Computational design rounds for a minibinder against a response regulator

The target is a two-component system response regulator from Methanospirillum.

Target sequence: MSGILIVDDNPLQLNQLKSILNEAGYPVIGAASSGTEAVKLLRSIHPSLITLDIVMPDMNGLDLLRSIRAAYPSIPVMVCSSFGHEVVADLARRSGAFAFFPKPYPTLRLLQEVERMIGPPKNQVPDLS

Starting binder sequence: SEEEKELEKLLEEIKETFEKMEKEGPKYLEDEEKRREFIEKIKKFLEASPEKFINFGVQLAKKHPKFYEYFLDILKEVDEEE

Predicted complex (target, then binder):
Amino acid sequence: MSGILIVDDNPLQLNQLKSILNEAGYPVIGAASSGTEAVKLLRSIHPSLITLDIVMPDMNGLDLLRSIRAAYPSIPVMVCSSFGHEVVADLARRSGAFAFFPKPYPTLRLLQEVERMIGPPKNQVPDLS
Amino acid sequence: SEEEKELEKLLEEIKETFEKMEKEGPKYLEDEEKRREFIEKIKKFLEASPEKFINFGVQLAKKHPKFYEYFLDILKEVDEEE
Repeated sequence: MSGILIVDDNPLQLNQLKSILNEAGYPVIGAASSGTEAVKLLRSIHPSLITLDIVMPDMNGLDLLRSIRAAYPSIPVMVCSSFGHEVVADLARRSGAFAFFPKPYPTLRLLQEVERMIGPPKNQVPDLS
Repeated sequence: SEEEKELEKLLEEIKETFEKMEKEGPKYLEDEEKRREFIEKIKKFLEASPEKFINFGVQLAKKHPKFYEYFLDILKEVDEEE
């Protein structure tokens, strides 16, 4: 099943992003509150996009990004981080991230990047696009 | 290397600031000059080694969640003010 896997140890931020994506018509097929849980889920689900937080107590999110890109090179990863500085964004992109977003998310910009990476939501057919 | 020694000194100064905040409370950084100096140290650390900066954040989030939340507040100021 195509959809988005969210990885974020903060339950409020995880649920906020889940609501944003679901309301825009993108199915969230998995939610992991830790890097370890994300690795386990990736053995059984096949997301079309992963959103990933850099700082998690169990794991450095950049290490997880590198592992995901090595094991699942066809799955784009978007990094979302409270560390919004340019040098962090550059490091994330060099580590294989397809996009980087500082928290809090500018909702419209986030959804534009999701659409760019995986196309429009399935249950949405705009007449003018 | 000399760059690694400078980074280690910077990290120790940042840790000392957090230790003072624990003893004196977060009002230690309400002093405008001390707050500005701390923000500059954080920015210098971030620019010198973003990988080590992230690992520091991971350790704070794991071991000192209250300091991590304050650290995030400081980072908003680093991002907003040049």

All structures and binding effects described here are computed estimates, not measurements, and only experiments could confirm them.

1. Round 1 makes three substitutions in helix 4 of the binder, I54→S, N55→Q and V58→W. Together they are expected to reduce affinity by a large margin, so the starting design remains the template. In the template, the binder's I54 sits against the target's I54, L62 and F83, its N55 hydrogen-bonds to the target's N60, and its V58 rests on V55 and N60. With the three changes, the model no longer settles on a reliable placement, so no new contacts can be read. Serine is small and polar where isoleucine was greasy, and tryptophan is far bulkier than valine; either could plausibly disturb this surface, but the round does not separate them, or the longer Q55, from one another.

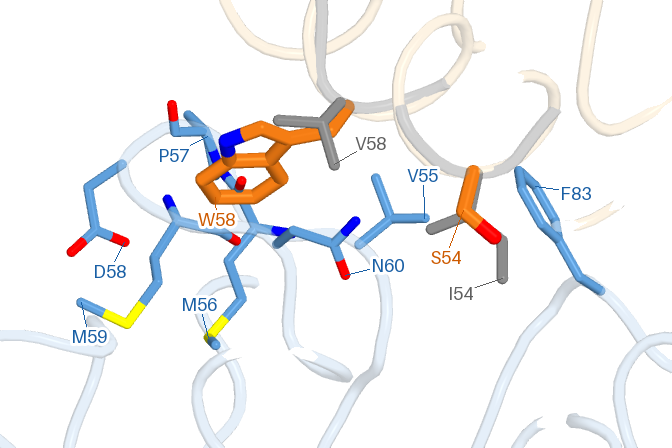
Close-up of I54→S and V58→W, with the variant laid onto the earlier design's pose, near target residues V55 to N60 and F83; the old side chains are gray, the new ones orange and the target's residues blue. The close-ups each come from a single predicted structure, whose polar contacts are dashed; some don't hold up in repeat predictions, and the text doesn't count them.

2. Round 2 combines K20→E in helix 1 with G57→A in helix 4. The predicted effect is positive, and both substitutions pass into the template. K20 has no lasting contact with the target, and neither does E20. At position 57, glycine only grazes the target's V55 and F83, whereas alanine rests properly against both. The added methyl group probably fills a little space beside these two hydrophobic residues, which makes A57 the easier change to connect with the gain. The two were not tried apart, however, so K20→E cannot be ruled out as a contributor.

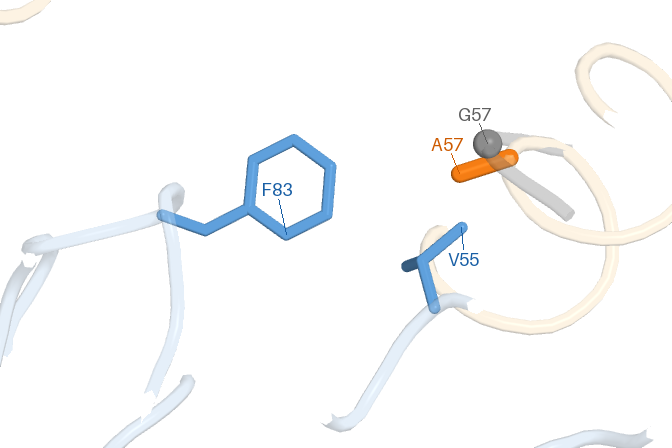
Close-up of G57→A beside target residues V55 and F83.

3. Round 3 tests a single substitution, L46→G in helix 3. It comes out behind in the prediction, and the template keeps its leucine. L46 lies over the target's H85 and V87. Glycine has no side chain to replace it, and all that remains is a faint touch on V87. Because nothing else changes, the predicted loss can be assigned to this position, and the likely reason is simply the missing hydrophobic bulk.

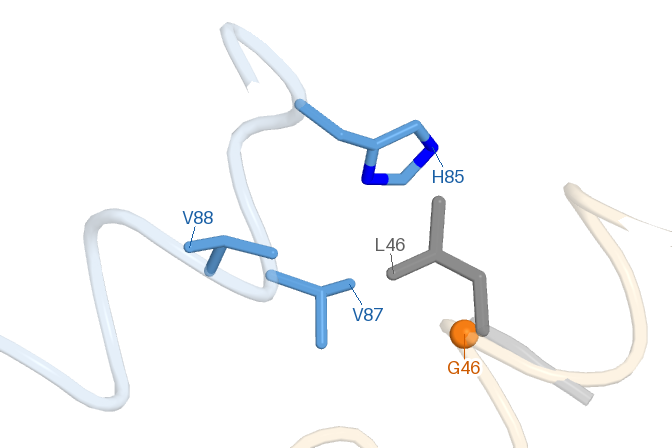
Close-up of L46→G near target residues H85, V87 and V88.

4. Round 4 also changes one residue, A61→K in helix 4. This substitution is expected to enhance affinity, and K61 joins the template. The alanine only brushes the target's V55 and P57. The lysine lies firmly against both, forms a salt bridge with the target's D9, and hydrogen-bonds through its side chain to the backbone of V55. Elsewhere, the binder's D79 gains a hydrogen bond to the backbone of H85. A positive charge reaching an acidic residue is a reasonable explanation for the improvement, and here the substitution stands alone.

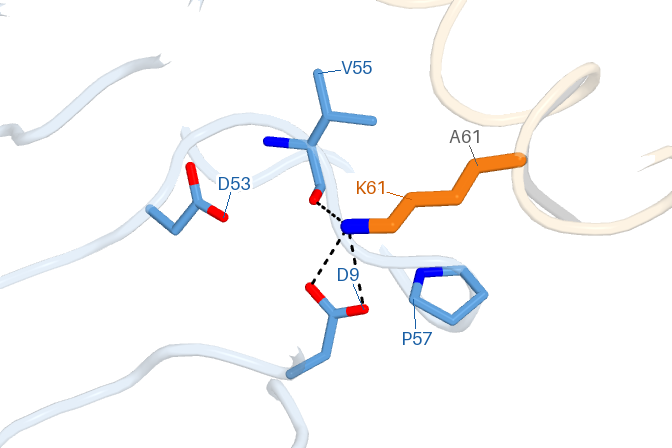
Close-up of A61→K near target residues D9, D53, V55 and P57.

5. Round 5 brings in K62→R in helix 4 together with L75→M and D79→E in helix 5. The trio comes out ahead in the prediction, and all three become part of the template. K62 lies against the target's P57; R62 does the same and adds a side-chain hydrogen bond to that residue's backbone. M75 keeps the contact with F83 that L75 had. E79 retains the hydrogen bonds to the backbone of G84 and H85 and now rests on H85 as well as G84. The extra polar contact from arginine may help, but the three changes arrive together and none can be credited alone.

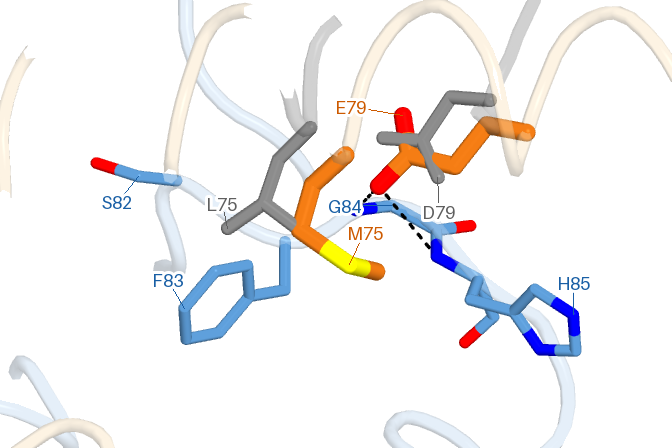
Close-up of L75→M and D79→E near target residues S82, F83, G84 and H85.

6. Round 6 pairs L46→Q in helix 3 with F71→Y in helix 5. The predicted effect is negative, and neither substitution is kept. Q46 still meets the target's H85 but loses V87, while Y71 stays against F83 just as F71 did. The binder's I54, which is not mutated, also loses its contact with F83. Glutamine's polar end is probably a poor partner for a valine, which agrees with the loss seen when L46 became glycine. The share due to the tyrosine remains unknown.

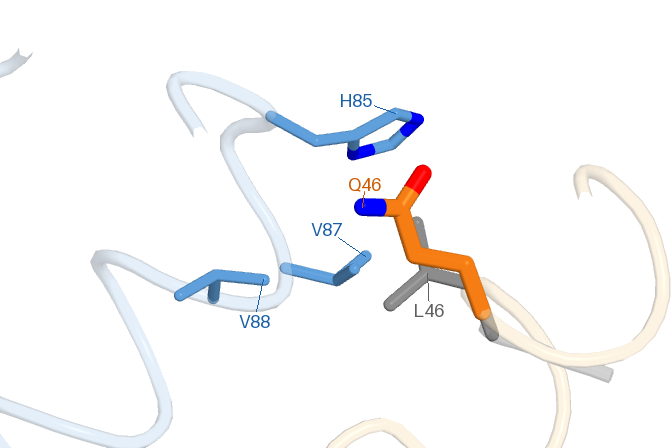
Close-up of L46→Q near target residues H85, V87 and V88.

7. Round 7 makes I54→W in helix 4 and M75→L in helix 5. The pair is expected to reduce affinity greatly, and the template is unchanged. There, the binder's I54 touches the target's I54, L62, F83 and V88, and M75 rests on F83. After the substitutions the model finds no dependable placement. Leucine at 75 was present in earlier templates that were modelled with confidence, so suspicion falls more on tryptophan, which may be too large for the space isoleucine occupies. That remains an inference, since W54 is not tested alone.

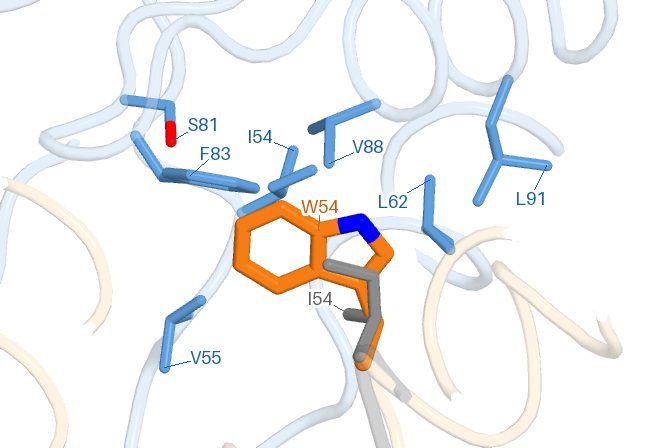
Close-up of I54→W near target residues I54, V55, L62, S81, F83, V88 and L91.

8. Round 8 applies E30→D in helix 2 and K34→R in helix 3. The prediction shows essentially no change, and the template stays as it is. None of these side chains, old or new, holds a lasting contact with the target. Both substitutions also preserve charge, so a neutral result is unsurprising.

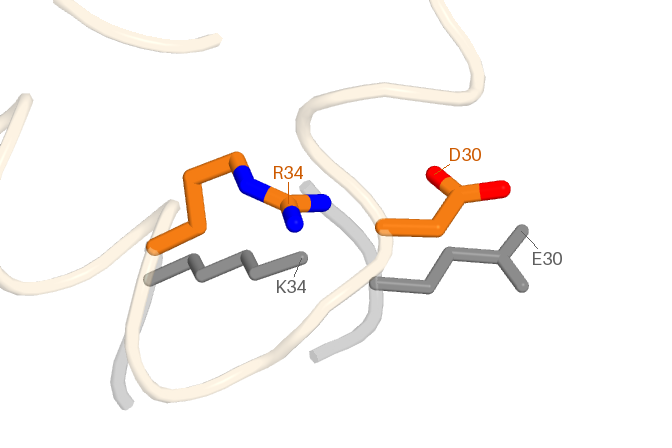
Close-up of E30→D and K34→R, with no target residue close enough to be drawn.

9. Round 9 changes three helix 4 residues, E51→W, N55→H and A57→L. The combination falls far behind in the prediction and is not adopted. E51 forms a salt bridge with the target's R66, although it also sits near the like-charged D63. W51 gives up that ion pair and spreads over L62, D63, R66 and L91. H55 loses the hydrogen bond to N60 and only grazes it, while L57 keeps V55 but not F83. Around them, L46 gains F83, but I54 loses L62 and F83, and L72 loses F83. The larger side chains may be pushing the helix out of its favored fit, though the round cannot say which one matters most.

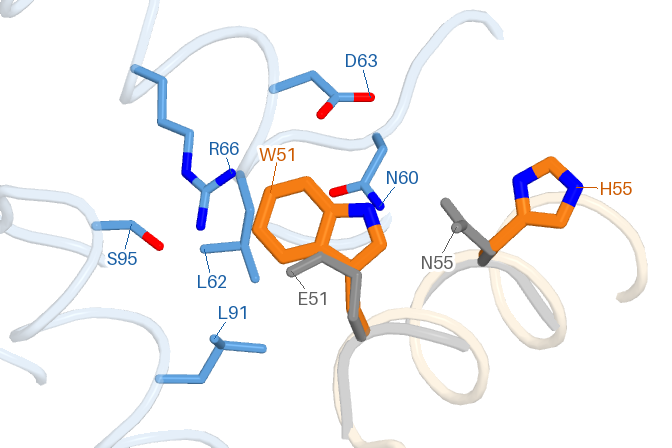
Close-up of E51→W and N55→H near target residues N60, L62, D63, R66, L91 and S95.

10. Round 10 substitutes K52→E and F56→Y, both in helix 4. The predicted effect is negligible, and the template does not change. Although this helix supplies much of the interface, neither position has a steady contact with the target before or after. Even the charge reversal at 52 appears to be tolerated, plausibly because no target residue is near enough to respond to it.

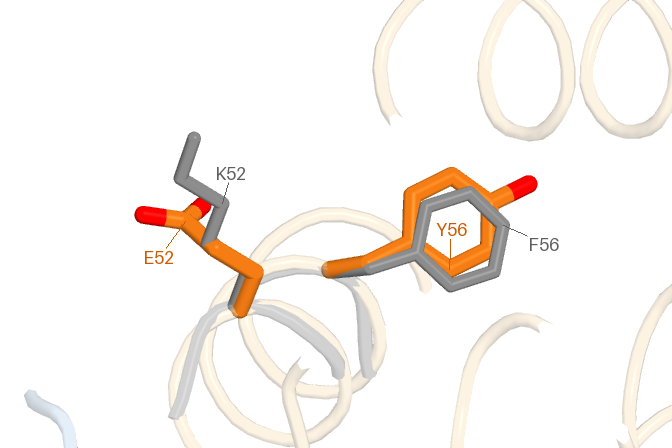
Close-up of K52→E and F56→Y, with no target residue close enough to be drawn.

11. Round 11 tries K34→R in helix 3 by itself. It neither gains nor loses noticeably in the prediction, and K34 stays in the template. Lysine and arginine both lie away from the target here, and both carry a positive charge, so little is altered.

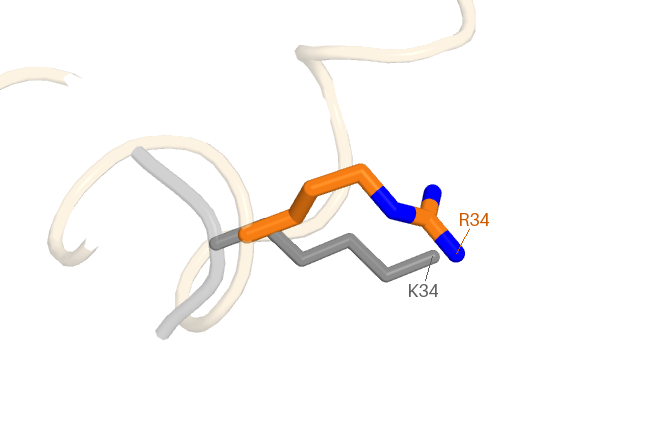
Close-up of K34→R, with no target residue close enough to be drawn.

12. Round 12 joins F53→Y and V58→L in helix 4. The two are expected to reduce affinity by a large margin, and both are dropped. Y53 still rests on the target's F83, as F53 does. L58 keeps N60 but exchanges V55 for M56, and the binder's I54 loses F83 and V88. Leucine's extra length may shift the helix slightly and cost I54 its place, but the hydroxyl group added at 53 could also contribute.

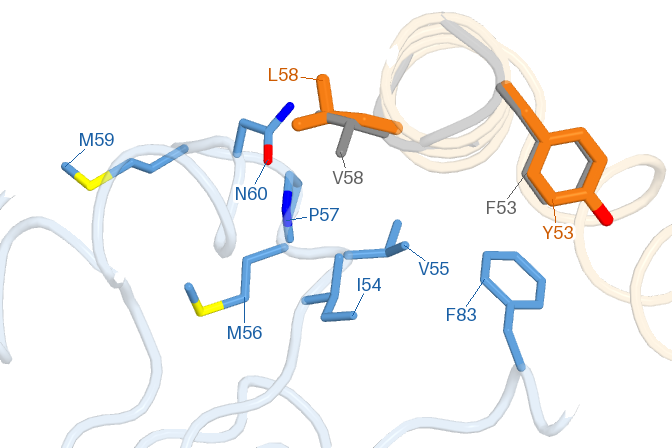
Close-up of F53→Y and V58→L near target residues I54, V55, M56, P57, M59, N60 and F83.

13. Round 13 makes the single substitution I39→V in helix 3. The prediction barely moves, and I39 remains in the template. Neither residue touches the target steadily. E79 does lose its hydrogen bond to the backbone of H85 in this model, yet the overall estimate holds, which suggests that this one bond is not decisive.

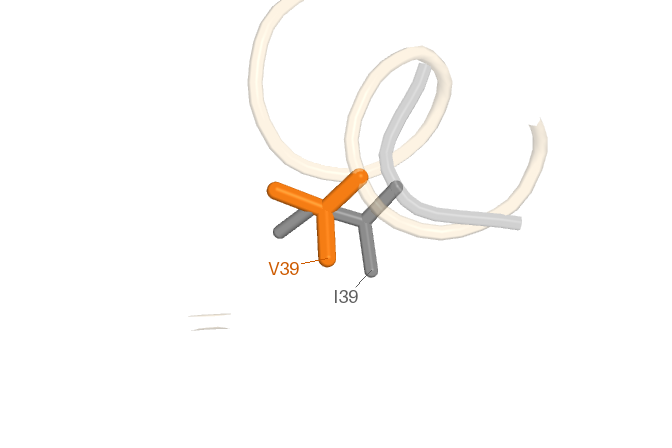
Close-up of I39→V, with no target residue close enough to be drawn.

14. Round 14 combines E12→K in helix 1 with K34→R and R36→Q in helix 3. The predicted effect is again close to nil, and none of the three is carried forward. All of these positions lack a lasting contact with the target in both versions, so the altered charges at 12 and 36 probably have little to act on.

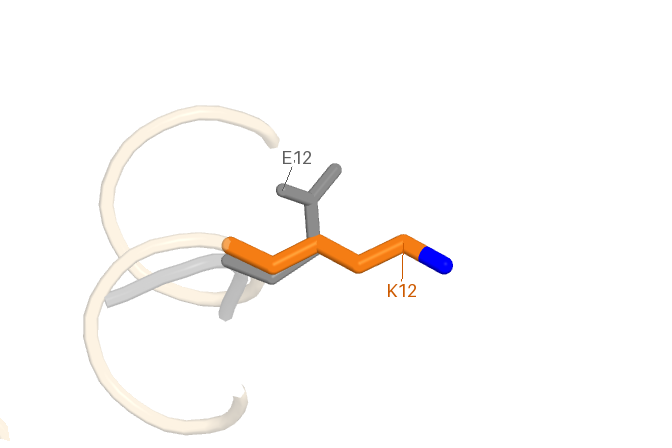
Close-up of E12→K, with no target residue close enough to be drawn.

15. Round 15 brings together E24→K in helix 1, E30→D in helix 2 and F38→L in helix 3. The result is level with the template, which is retained. No steady target contact exists at any of these sites before or after the change, and the contacts therefore offer no reason to expect a shift.

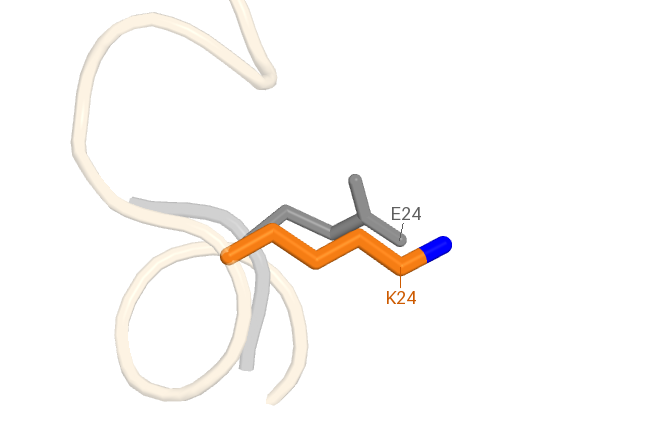
Close-up of E24→K, with no target residue close enough to be drawn.

16. Round 16 alters two helix 4 residues, F53→R and R62→I. The pair is expected to reduce affinity severely, and the template keeps F53 and R62. F53 rests on the target's F83, while R62 lies on P57 and hydrogen-bonds to its backbone. With both replaced, the model has no trustworthy placement. Arginine puts a charge where an aromatic ring met another, and isoleucine cannot make the side-chain hydrogen bond; either loss could matter, and the round does not distinguish them.

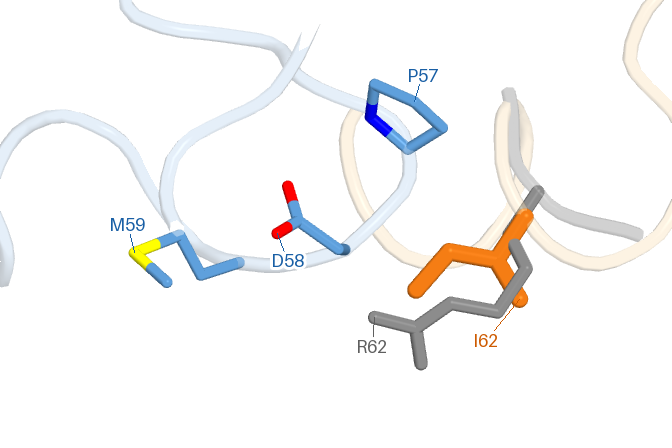
Close-up of R62→I near target residues P57, D58 and M59.

17. Round 17 tests P50→L in helix 4 alone. It comes out behind in the prediction, and P50 stays. Proline rests on the target's V87, and leucine reaches further, touching V87, V88 and L91. V58 also picks up M59. Meanwhile, the binder's I54 loses L62 and V88. The larger side chain may win its own contacts at the expense of a neighbor's, so a longer list of contacts does not guarantee a better prediction.

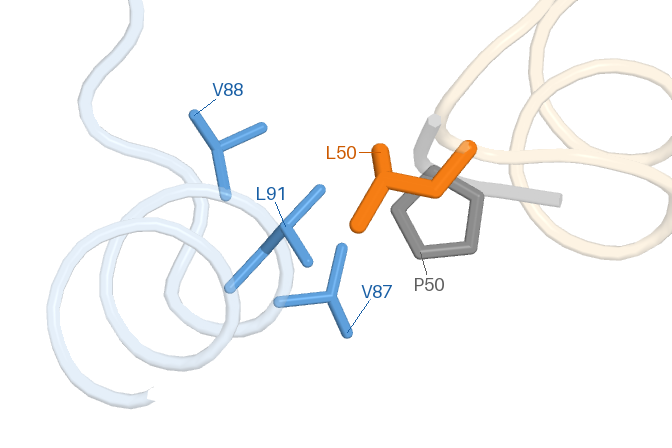
Close-up of P50→L near target residues V87, V88 and L91.

18. Round 18 applies K34→R in helix 3 and Y70→V in helix 5. The two are expected to enhance affinity, and both enter the template. Neither position has a steady target contact in either form, so the interface does not explain the gain. K34→R made no real difference alone in round 11, which points towards Y70→V, or towards the two acting together. An effect within the binder itself is possible but not shown.

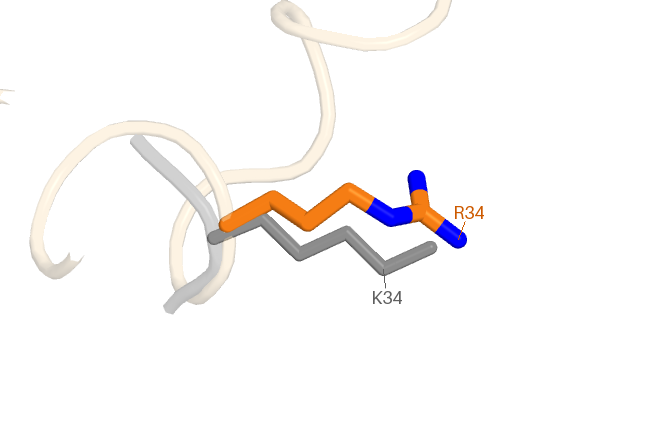
Close-up of K34→R, with no target residue close enough to be drawn.

The template after round 18 is the best design overall, and its predicted affinity is much improved over the start. It carries K20→E, K34→R, G57→A, A61→K, K62→R, Y70→V, L75→M and D79→E.

Final binder sequence: SEEEKELEKLLEEIKETFEEMEKEGPKYLEDEERRREFIEKIKKFLEASPEKFINFAVQLKRKHPKFYEVFLDIMKEVEEEE

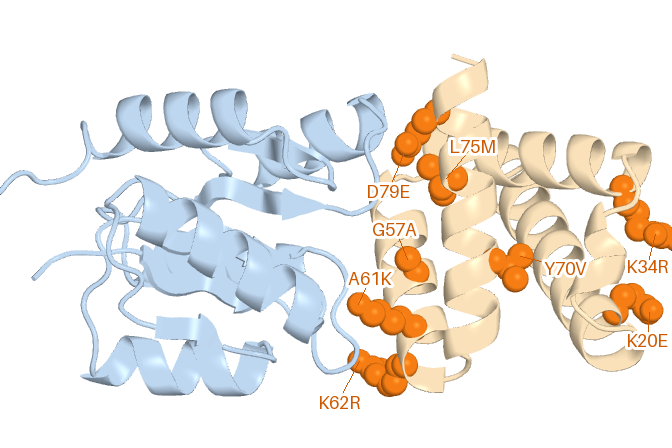
The whole final complex, with the target in pale blue, the binder in pale orange and the side chains that differ from the start as orange spheres.

What the predictions favor for this target is a hydrophobic center with polar contacts around it. The target's F83 is the hub, met by F53, I54, A57, F71, L72 and M75 of the binder. Position 54 seems to want a mid-sized greasy side chain, since the rounds with serine or tryptophan there both fail badly, though always with other changes. Position 53 appears to favor phenylalanine, with the same reservation. Position 57 suits alanine: glycine touches less, and leucine appears only in a losing combination. V58 is best left alone, as both larger replacements sit in rounds that do poorly.

Towards the target's H85 and V87, leucine at 46 is well supported, because glycine alone is predicted to be worse and glutamine also appears in a losing pair. Proline at 50 is likewise favored over leucine in a direct test.

The polar contacts call for specific partners. Lysine at 61, facing D9 and the backbone of V55, has the clearest support. Arginine at 62 for the backbone of P57, and glutamate at 79 for the backbone of G84 and H85, belong to a winning group but are not proven singly. N55 opposite N60 and E51 opposite R66 are sensible to keep, since every round that replaces them loses, again in combination.

The things to avoid are oversized side chains along helix 4 and polar or charged groups facing the hydrophobic patch. Positions without target contact, such as 12, 24, 30, 34, 36, 38, 39, 52 and 56, tolerate the changes tried with little predicted effect. Round 18 is a reminder that a residue away from the interface may still matter.